User: The target is an HPt domain-containing protein from Endozoicomonas.

Target sequence: MIDLGNLQQLTEGDAPLMKTLLDEFLNTTEEDLKCLDTAVEHEKSSEIASLAHRIKGSSMIVGASQLIQLTTELEEAGKQAENDKFSALLSDIRKCYNGVSEAIRNL

Starting nanobody, numbered sequentially along the chain: QLQLVESGGGLVQAGGSLRLSCTASGSTLPMGWFRQGPGKEREFVASINSSGTSTYYVDSVKGRFTISRDNAKNTLYLQMNSLKSEDTAVYYCAAVTLGDLQLSLHWGKGTRVTVSS

Computed backbone of the complex, before any changes:
Amino acid sequence: MIDLGNLQQLTEGDAPLMKTLLDEFLNTTEEDLKCLDTAVEHEKSSEIASLAHRIKGSSMIVGASQLIQLTTELEEAGKQAENDKFSALLSDIRKCYNGVSEAIRNL
Amino acid sequence: QLQLVESGGGLVQAGGSLRLSCTASGSTLPMGWFRQGPGKEREFVASINSSGTSTYYVDSVKGRFTISRDNAKNTLYLQMNSLKSEDTAVYYCAAVTLGDLQLSLHWGKGTRVTVSS
Repeated sequence: MIDLGNLQQLTEGDAPLMKTLLDEFLNTTEEDLKCLDTAVEHEKSSEIASLAHRIKGSSMIVGASQLIQLTTELEEAGKQAENDKFSALLSDIRKCYNGVSEAIRNL
Repeated sequence: QLQLVESGGGLVQAGGSLRLSCTASGSTLPMGWFRQGPGKEREFVASINSSGTSTYYVDSVKGRFTISRDNAKNTLYLQMNSLKSEDTAVYYCAAVTLGDLQLSLHWGKGTRVTVSS
């Protein structure tokens, strides 16, 4: 679900610094997902691409490969204005994020 | 390249206080303070998330040290109260940035704190 190897290497295994970065991921991604809900509801395709790109970047902090893949797909769909795909991809992203966030909170 | 400049170190008697500052040349994500005492490995002291709402401390400084940040000034602070000789160290500012999907950890050059008994 997550891979903390790069984060451990970056932080030299410092547990409090890792916790700080994990909290950063959770907080920023939860806010971006709220904005994404609204952008998908209003079919703002360029805003969807931008938000998906931000979540993809944050997901790399925690090595959430499935979330990285899904946000890449949503980013591309937003750039191509493939409106039919937005709702299903957002649903998949939220389901994946729920699993990632639970894994982080059980560390 | 992000630059971090620490200040506020010095000589202080045990029981005294100091306030460290670290100014970043640009916006950062989480920031923190580390320290390296004589003959010791560098150790974590405190960290703060990008918004300033979540903090962590090493047990030995809880209740005595307070980390804070002022994002309008790109500045991190460490208020150090009730200082002990064990707090003698070089204190380093650390900051995390995310650019082009790459995390980077940046370090300042450090500021020396000496606590005399």

Reply: All structures and binding outcomes here are computed predictions, not measurements.

User: What does swapping the binder's Pro30 to Trp do?

Reply: Predicted binding is much weaker. Proline rests against the target's Thr20, Leu21 and Glu24, whereas the variant has no reliable placement on the target. The large ring may be hard to accommodate among its present neighbours. The starting design remains the parent sequence.

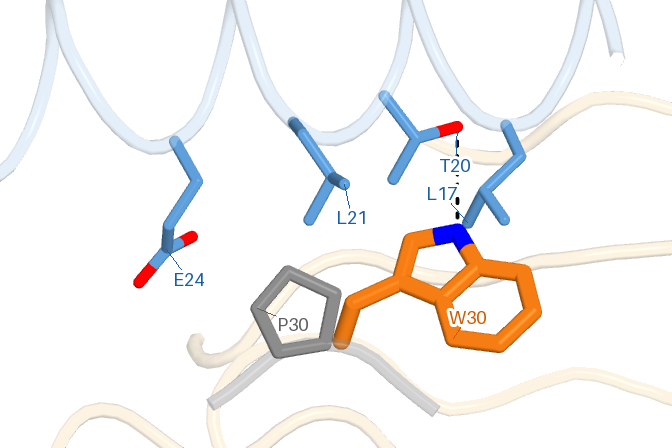
Pro30 to Trp, with the old side chain gray, the new one orange, and target Leu17, Thr20, Leu21 and Glu24 blue. Here and below, any dashes link polar atoms that lie close in one sampled model; the text follows the consensus of the predictions, so the two can differ.

User: What about Tyr56 to Trp?

Reply: The modelled interaction gets stronger, and this becomes the parent sequence. Tyrosine touches target Lys19, Thr20 and Asp23, hydrogen bonding to the last. Tryptophan keeps only the packing on Thr20 and Asp23, while binder Asn49 picks up a hydrogen bond to Asp23. The benefit may come from that local rearrangement.

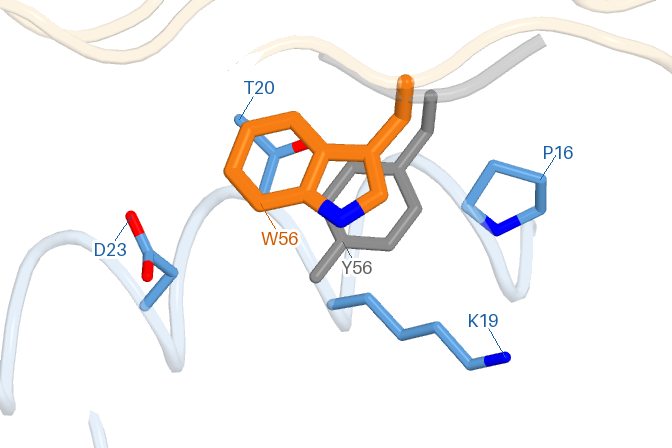
Tyr56 to Trp beside target Pro16, Lys19, Thr20 and Asp23.

User: With Trp56 in place, how does Pro30 to Trp fare?

Reply: Predicted binding is again far weaker, so the swap is dropped. Proline's contacts with target Thr20, Leu21 and Glu24 give way to an uncertain pose, suggesting that Trp56 does not help the larger ring fit.

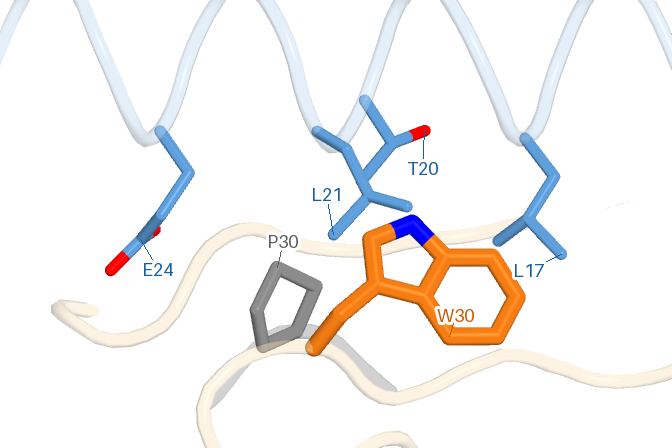
Pro30 to Trp, overlaid on the parent's pose, near target Leu17, Thr20, Leu21 and Glu24.

User: What if Thr55 to Ile, Leu98 to Ile and Gly99 to Asp come together?

Reply: The modelled interaction gets much weaker, and the parent sequence stands. Binder residue 98 goes from grazing target Gly57 to packing against Met60, while binder residues 55 and 99 make no steady contact before or after. The binder's Thr53 and Ser54 gain hydrogen bonds to target Asn27 and Asp23, respectively, but its Asn49 and Trp56 lose Asp23, and its Leu105 leaves target Leu17. The interface appears to shift, and no single swap can be blamed.

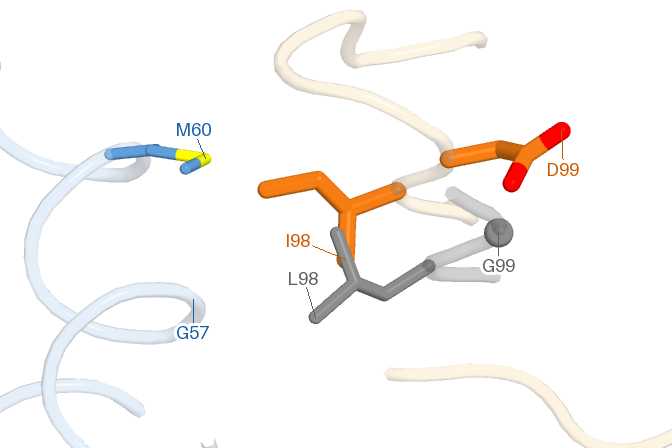
Leu98 to Ile and Gly99 to Asp, with target Gly57 and Met60.

User: And Ser54 to Asp?

Reply: Predicted binding is far weaker, so serine stays. It sits just within reach of target Asp23, and the aspartate variant cannot be placed with confidence. Repulsion between neighbouring negative charges is a plausible cause.

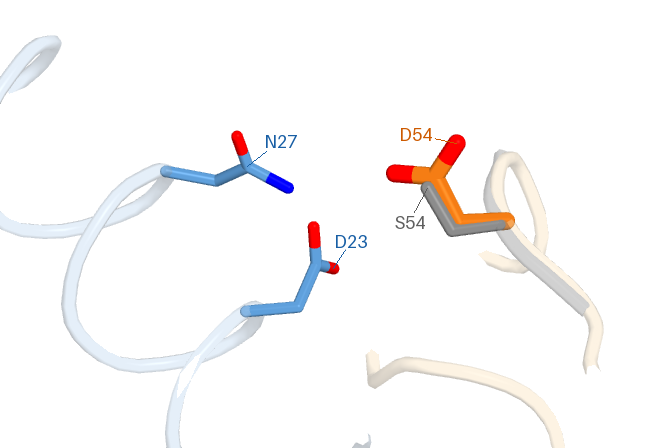
Ser54 to Asp, overlaid on the parent's pose, near target Asp23 and Asn27.

User: How does Leu29 to Arg turn out?

Reply: This variant has stronger predicted binding and becomes the parent sequence. Leucine only brushes target Glu24, whereas arginine forms a salt bridge with it. A long, positively charged side chain seems to make use of an acidic group that leucine cannot pair with.

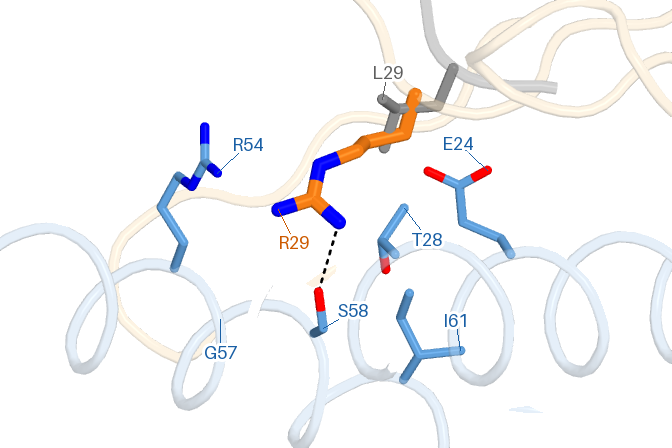
Leu29 to Arg among target Glu24, Thr28, Arg54, Gly57, Ser58 and Ile61.

User: What does Leu98 to Ile do by itself?

Reply: The modelled interaction gets stronger, and Ile98 is carried forward. In this parent, leucine lies against target Gly57 and Met60; isoleucine keeps Gly57 and trades Met60 for Ile61. Branching closer to the backbone may suit that surface. The earlier setback involving this swap may therefore reflect its companion swaps or the different parent.

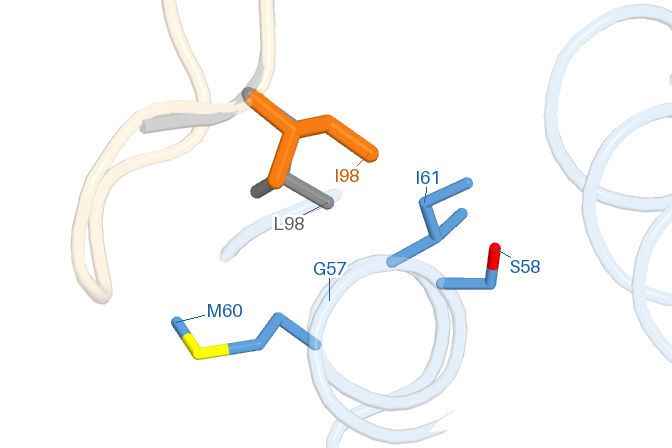
Leu98 to Ile beside target Gly57, Ser58, Met60 and Ile61.

User: How about Arg29 to Tyr, Ser50 to Asn and Val96 to Arg?

Reply: Together they make predicted binding much weaker, and none is kept. In the parent sequence, Arg29 pairs with target Glu24 and hydrogen bonds to target Ser58, Ser50 hydrogen bonds to that same glutamate, and Val96 touches target Leu21. The variant has no dependable pose. Placing a charge against nonpolar Leu21 could be costly, but the effects cannot be separated.

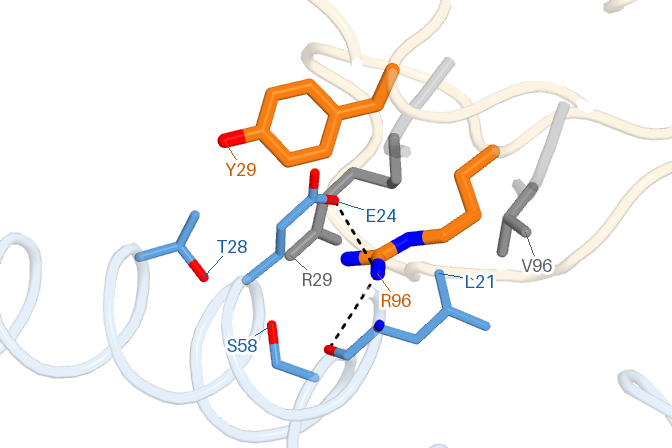
Arg29 to Tyr and Val96 to Arg, with target Leu21, Glu24, Thr28 and Ser58.

User: Now that the parent has Arg29 and Ile98, what does Pro30 to Trp give?

Reply: Once more, the modelled interaction gets far weaker. Proline still sits on target Thr20, Leu21 and Glu24, and no convincing arrangement emerges with tryptophan. The parent sequence is unchanged.

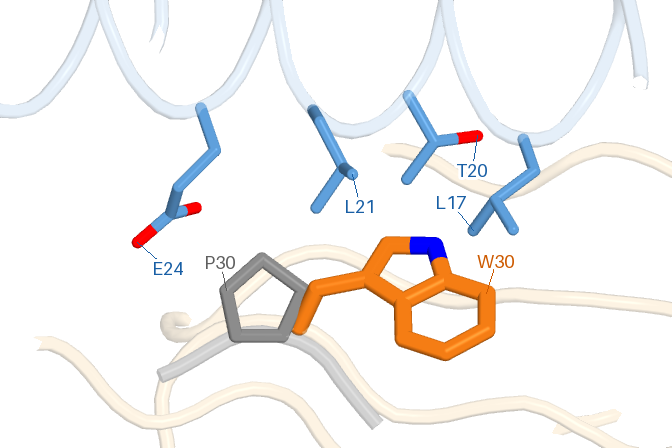
Pro30 to Trp near target Leu17, Thr20, Leu21 and Glu24.

User: What about combining Arg29 to Phe, Pro30 to Trp and Trp56 to Tyr?

Reply: Predicted binding is stronger, and all three enter the parent sequence. Phe29 gives up arginine's salt bridge and hydrogen bond to nestle against target Leu21, Glu24, Phe25 and Ile61. Trp30 keeps proline's contacts with target Thr20 and Leu21, trades Glu24 for Leu17, and hydrogen bonds to Thr20. Tyr56 covers target Pro16, Lys19 and Thr20, where tryptophan meets Thr20 and Asp23.

Elsewhere, binder Phe34 and Phe44 gain target Leu17, binder Val96 gains target Leu10, and binder Ser47 loses its hold on target Thr20. The adjacent aromatic rings may fit this largely nonpolar helical face as a pair, though this variant isolates no single swap.

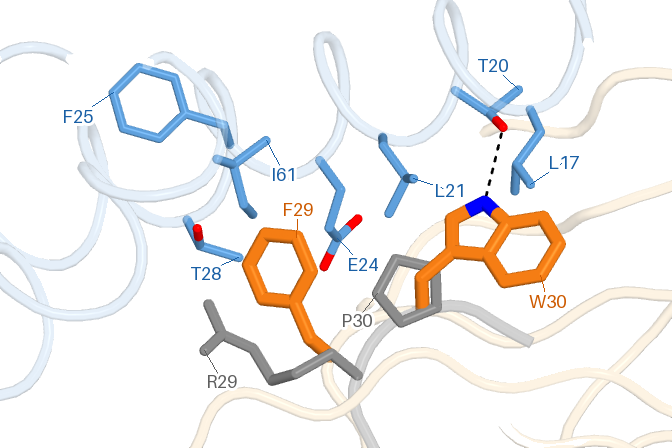
Arg29 to Phe and Pro30 to Trp, with target Leu17, Thr20, Leu21, Glu24, Phe25 and Ile61.

User: What happens with Leu103 to Val?

Reply: Predicted binding is about the same, and leucine stays. Both side chains touch target Ile61, but valine exchanges target Leu10 for Met60, and binder Val96 also loses Leu10. The nonpolar gains and losses may roughly cancel.

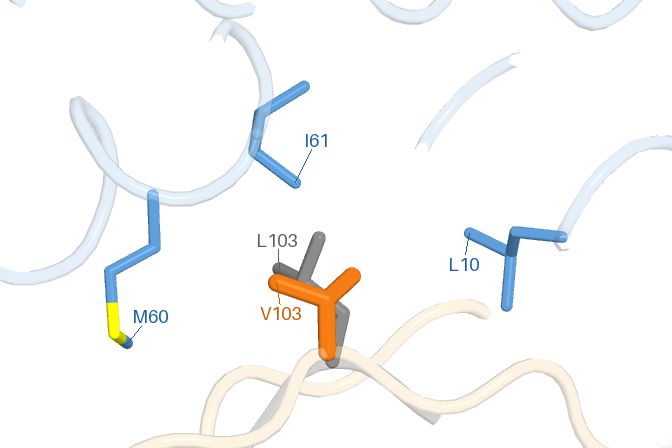
Leu103 to Val beside target Leu10, Met60 and Ile61.

User: And Leu103 to Tyr?

Reply: The modelled interaction gets much weaker, so the swap is set aside. Tyrosine retains target Ile61, but both this position and binder Val96 lose target Leu10, with nothing in exchange. Its bulkier, hydroxyl-tipped side chain probably fits this patch poorly.

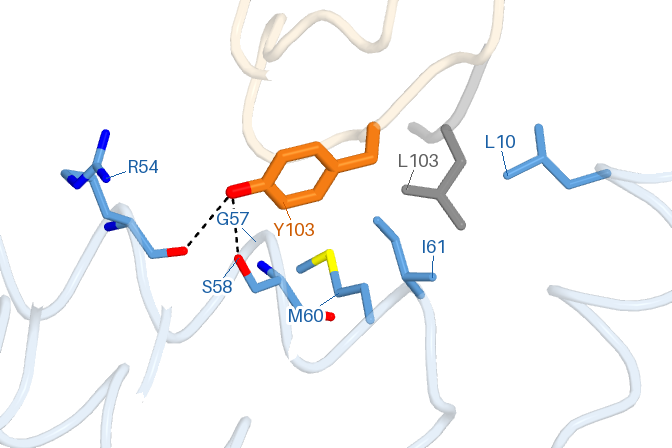
Leu103 to Tyr among target Leu10, Arg54, Gly57, Ser58, Met60 and Ile61.

User: What comes of Trp30 to Ala, Asn49 to Thr and Thr53 to Ser?

Reply: Predicted binding is weaker, and the parent sequence holds. Ala30 keeps target Leu21 and adds a backbone hydrogen bond to Glu24, but loses Leu17 and Thr20. Binder Phe29 also slips off target Leu21 and Phe25. Thr49 packs against target Thr20, Asp23 and Glu24, where asparagine only skims the surface, and binder Ser53 and Ser47 gain hydrogen bonds to target Asn27 and Thr20, respectively. These additions apparently fall short of replacing the aromatic packing.

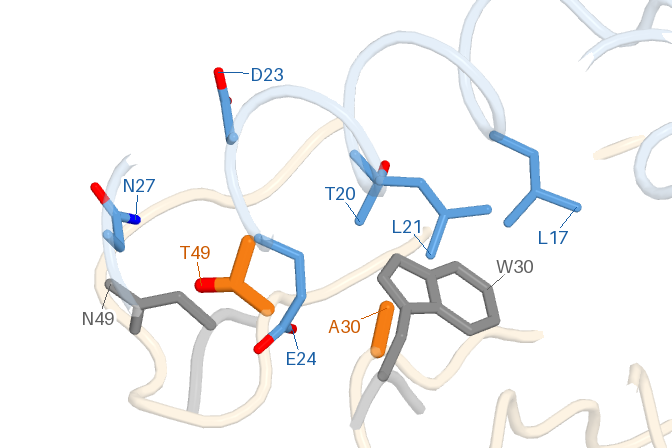
Trp30 to Ala and Asn49 to Thr, with target Leu17, Thr20, Leu21, Asp23, Glu24 and Asn27.

User: How does Ser104 to Trp fare?

Reply: It leaves the modelled interaction far weaker and is not kept. Serine makes only glancing contact with target Leu10, and the variant's pose is uncertain. Crowding is possible, but the contacts do not explain the result.

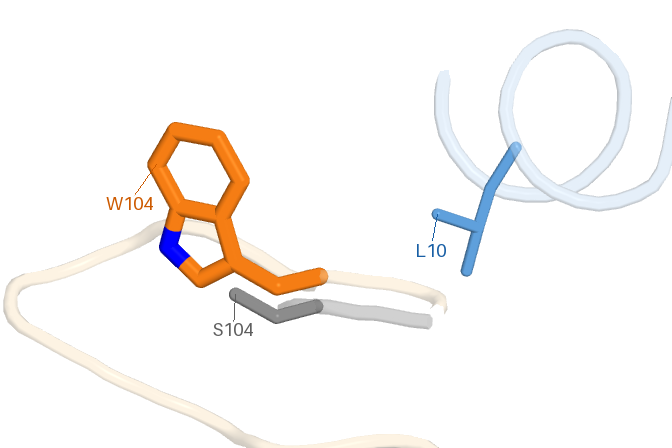
Ser104 to Trp near target Leu10.

User: What about changing Ile98 to Leu in this parent?

Reply: Predicted binding is weaker, so Ile98 remains. Both residues touch target Gly57, Ser58 and Ile61, leaving no obvious explanation in the contacts. Still, the predictions now prefer isoleucine in two backgrounds, which suggests a subtle advantage of shape.

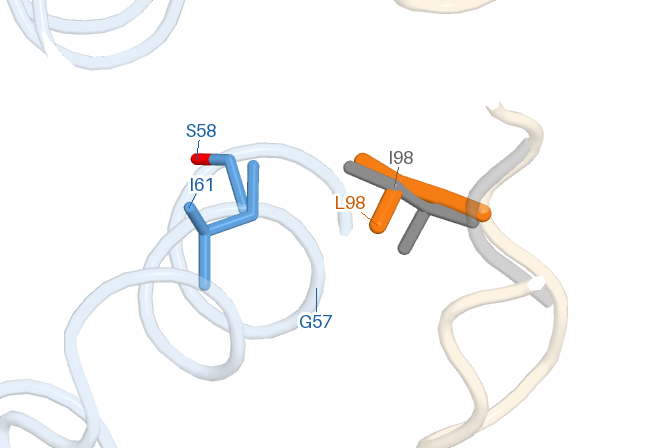
Ile98 to Leu beside target Gly57, Ser58 and Ile61.

User: And Phe29 to Leu?

Reply: The modelled interaction gets much weaker, and Phe29 is retained. Its ring spans target Leu21, Glu24, Phe25 and Ile61, while the leucine variant finds no reliable pose. Alongside the lone Pro30 to Trp variants, this suggests that binder Trp30 depends on having phenylalanine next door.

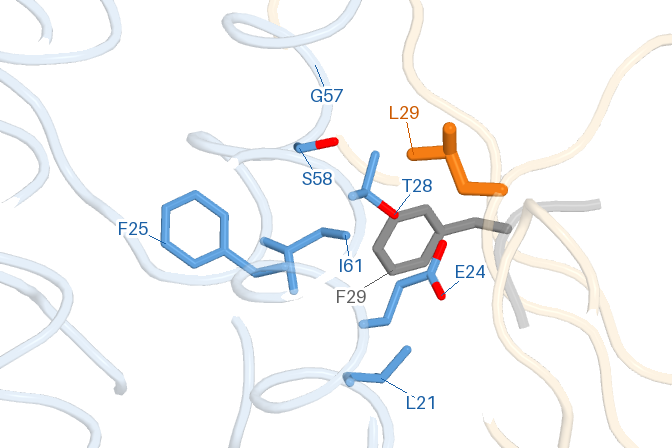
Phe29 to Leu among target Leu21, Glu24, Phe25 and Ile61.

User: What does Leu103 to Gly do?

Reply: Predicted binding becomes far weaker, so leucine stays. Glycine removes the side chain that bridges target Leu10 and Ile61, and the binder's placement becomes uncertain. Lost packing and a more flexible loop could both contribute.

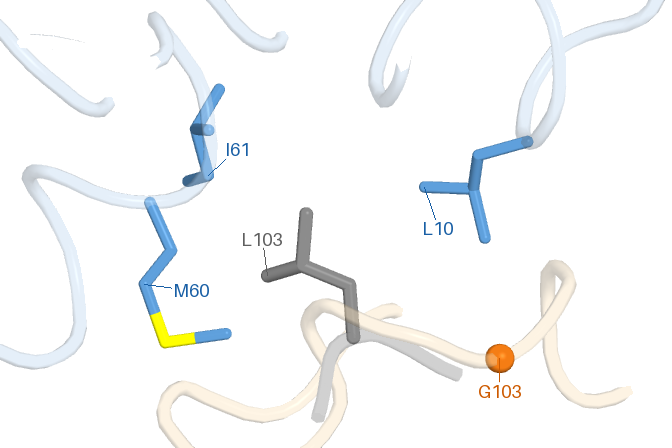
Leu103 to Gly, overlaid on the parent's pose, near target Leu10, Met60 and Ile61.

User: What about Trp30 to Ala alone?

Reply: The modelled interaction is much weaker, and Trp30 stays. Alanine touches only target Leu21, giving up Leu17 and the hydrogen bond and packing with Thr20. Binder Phe29 also loses target Leu21, Phe25 and Ile61. Binder Ser47 and Phe44 regain target Thr20 and Asp14, respectively, but that seems too little. Each aromatic ring appears to help seat the other.

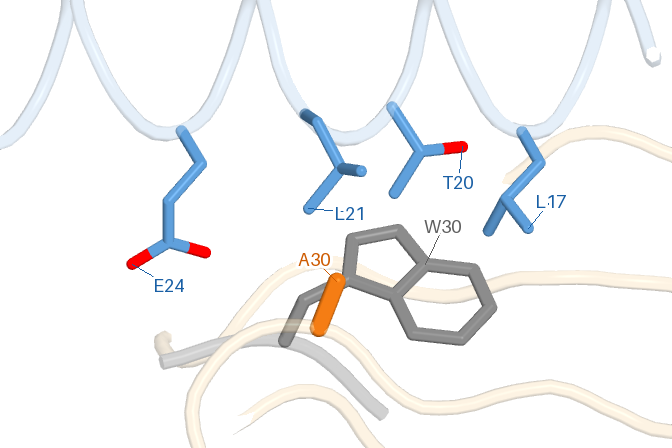
Trp30 to Ala beside target Leu17, Thr20, Leu21 and Glu24.

User: How does Ser47 to Leu turn out?

Reply: Predicted binding is far weaker, and serine is kept. It lightly touches target Thr20, whereas the leucine variant has no trustworthy pose. A larger side chain may crowd the space by Thr20 that binder Trp30 occupies.

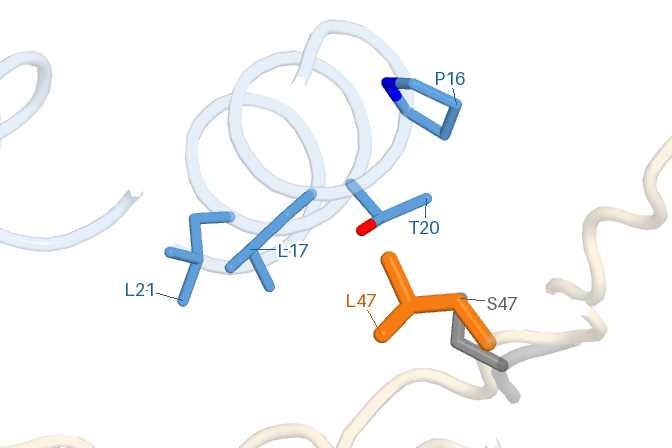
Ser47 to Leu, overlaid on the parent's pose, near target Pro16, Leu17, Thr20 and Leu21.

User: Which design comes out best overall?

Reply: The best carries Leu29 to Phe, Pro30 to Trp and Leu98 to Ile, with position 56 back at tyrosine. Its predicted binding is far stronger than the starting design's, and its interface is modelled with confidence.

Final sequence: QLQLVESGGGLVQAGGSLRLSCTASGSTFWMGWFRQGPGKEREFVASINSSGTSTYYVDSVKGRFTISRDNAKNTLYLQMNSLKSEDTAVYYCAAVTIGDLQLSLHWGKGTRVTVSS

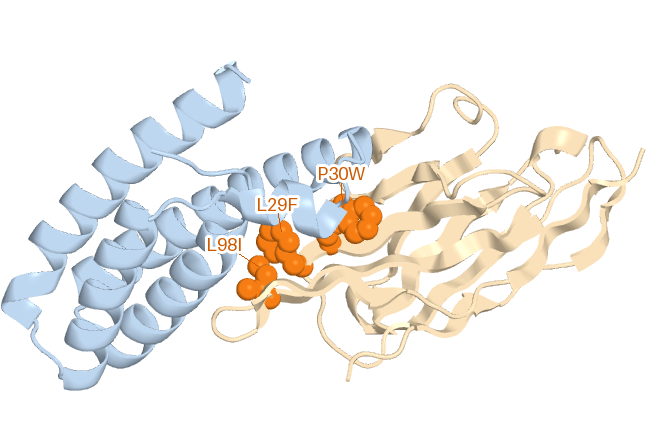
The final complex, with the target pale blue, the binder pale orange, and side chains that differ from the start as orange spheres.

User: What does this target want from a binder?

Reply: The predictions favor an aromatic pair, introduced together: binder Phe29 against target Leu21, Glu24, Phe25 and Ile61, and binder Trp30 across target Leu17, Thr20 and Leu21, hydrogen bonded to Thr20. They also favor branched aliphatic side chains, with isoleucine at binder position 98 over target Gly57, Ser58 and Ile61, and leucine or valine at 103 beside Ile61.

Around these, the binder's Phe34, Phe44 and Tyr56 cover target Pro16, Leu17, Lys19 and Thr20 between them. Its Val96, Leu101 and Leu105 add nonpolar contact with target Leu10, Leu21 and Met60, and its Ser50 hydrogen bonds to target Glu24.

On the binder, the predictions argue against leucine at 47, tryptophan at 104, glycine or tyrosine at 103, and a negative charge at 54 near target Asp23. They also disfavor breaking up the Phe29 and Trp30 pair by shrinking either residue.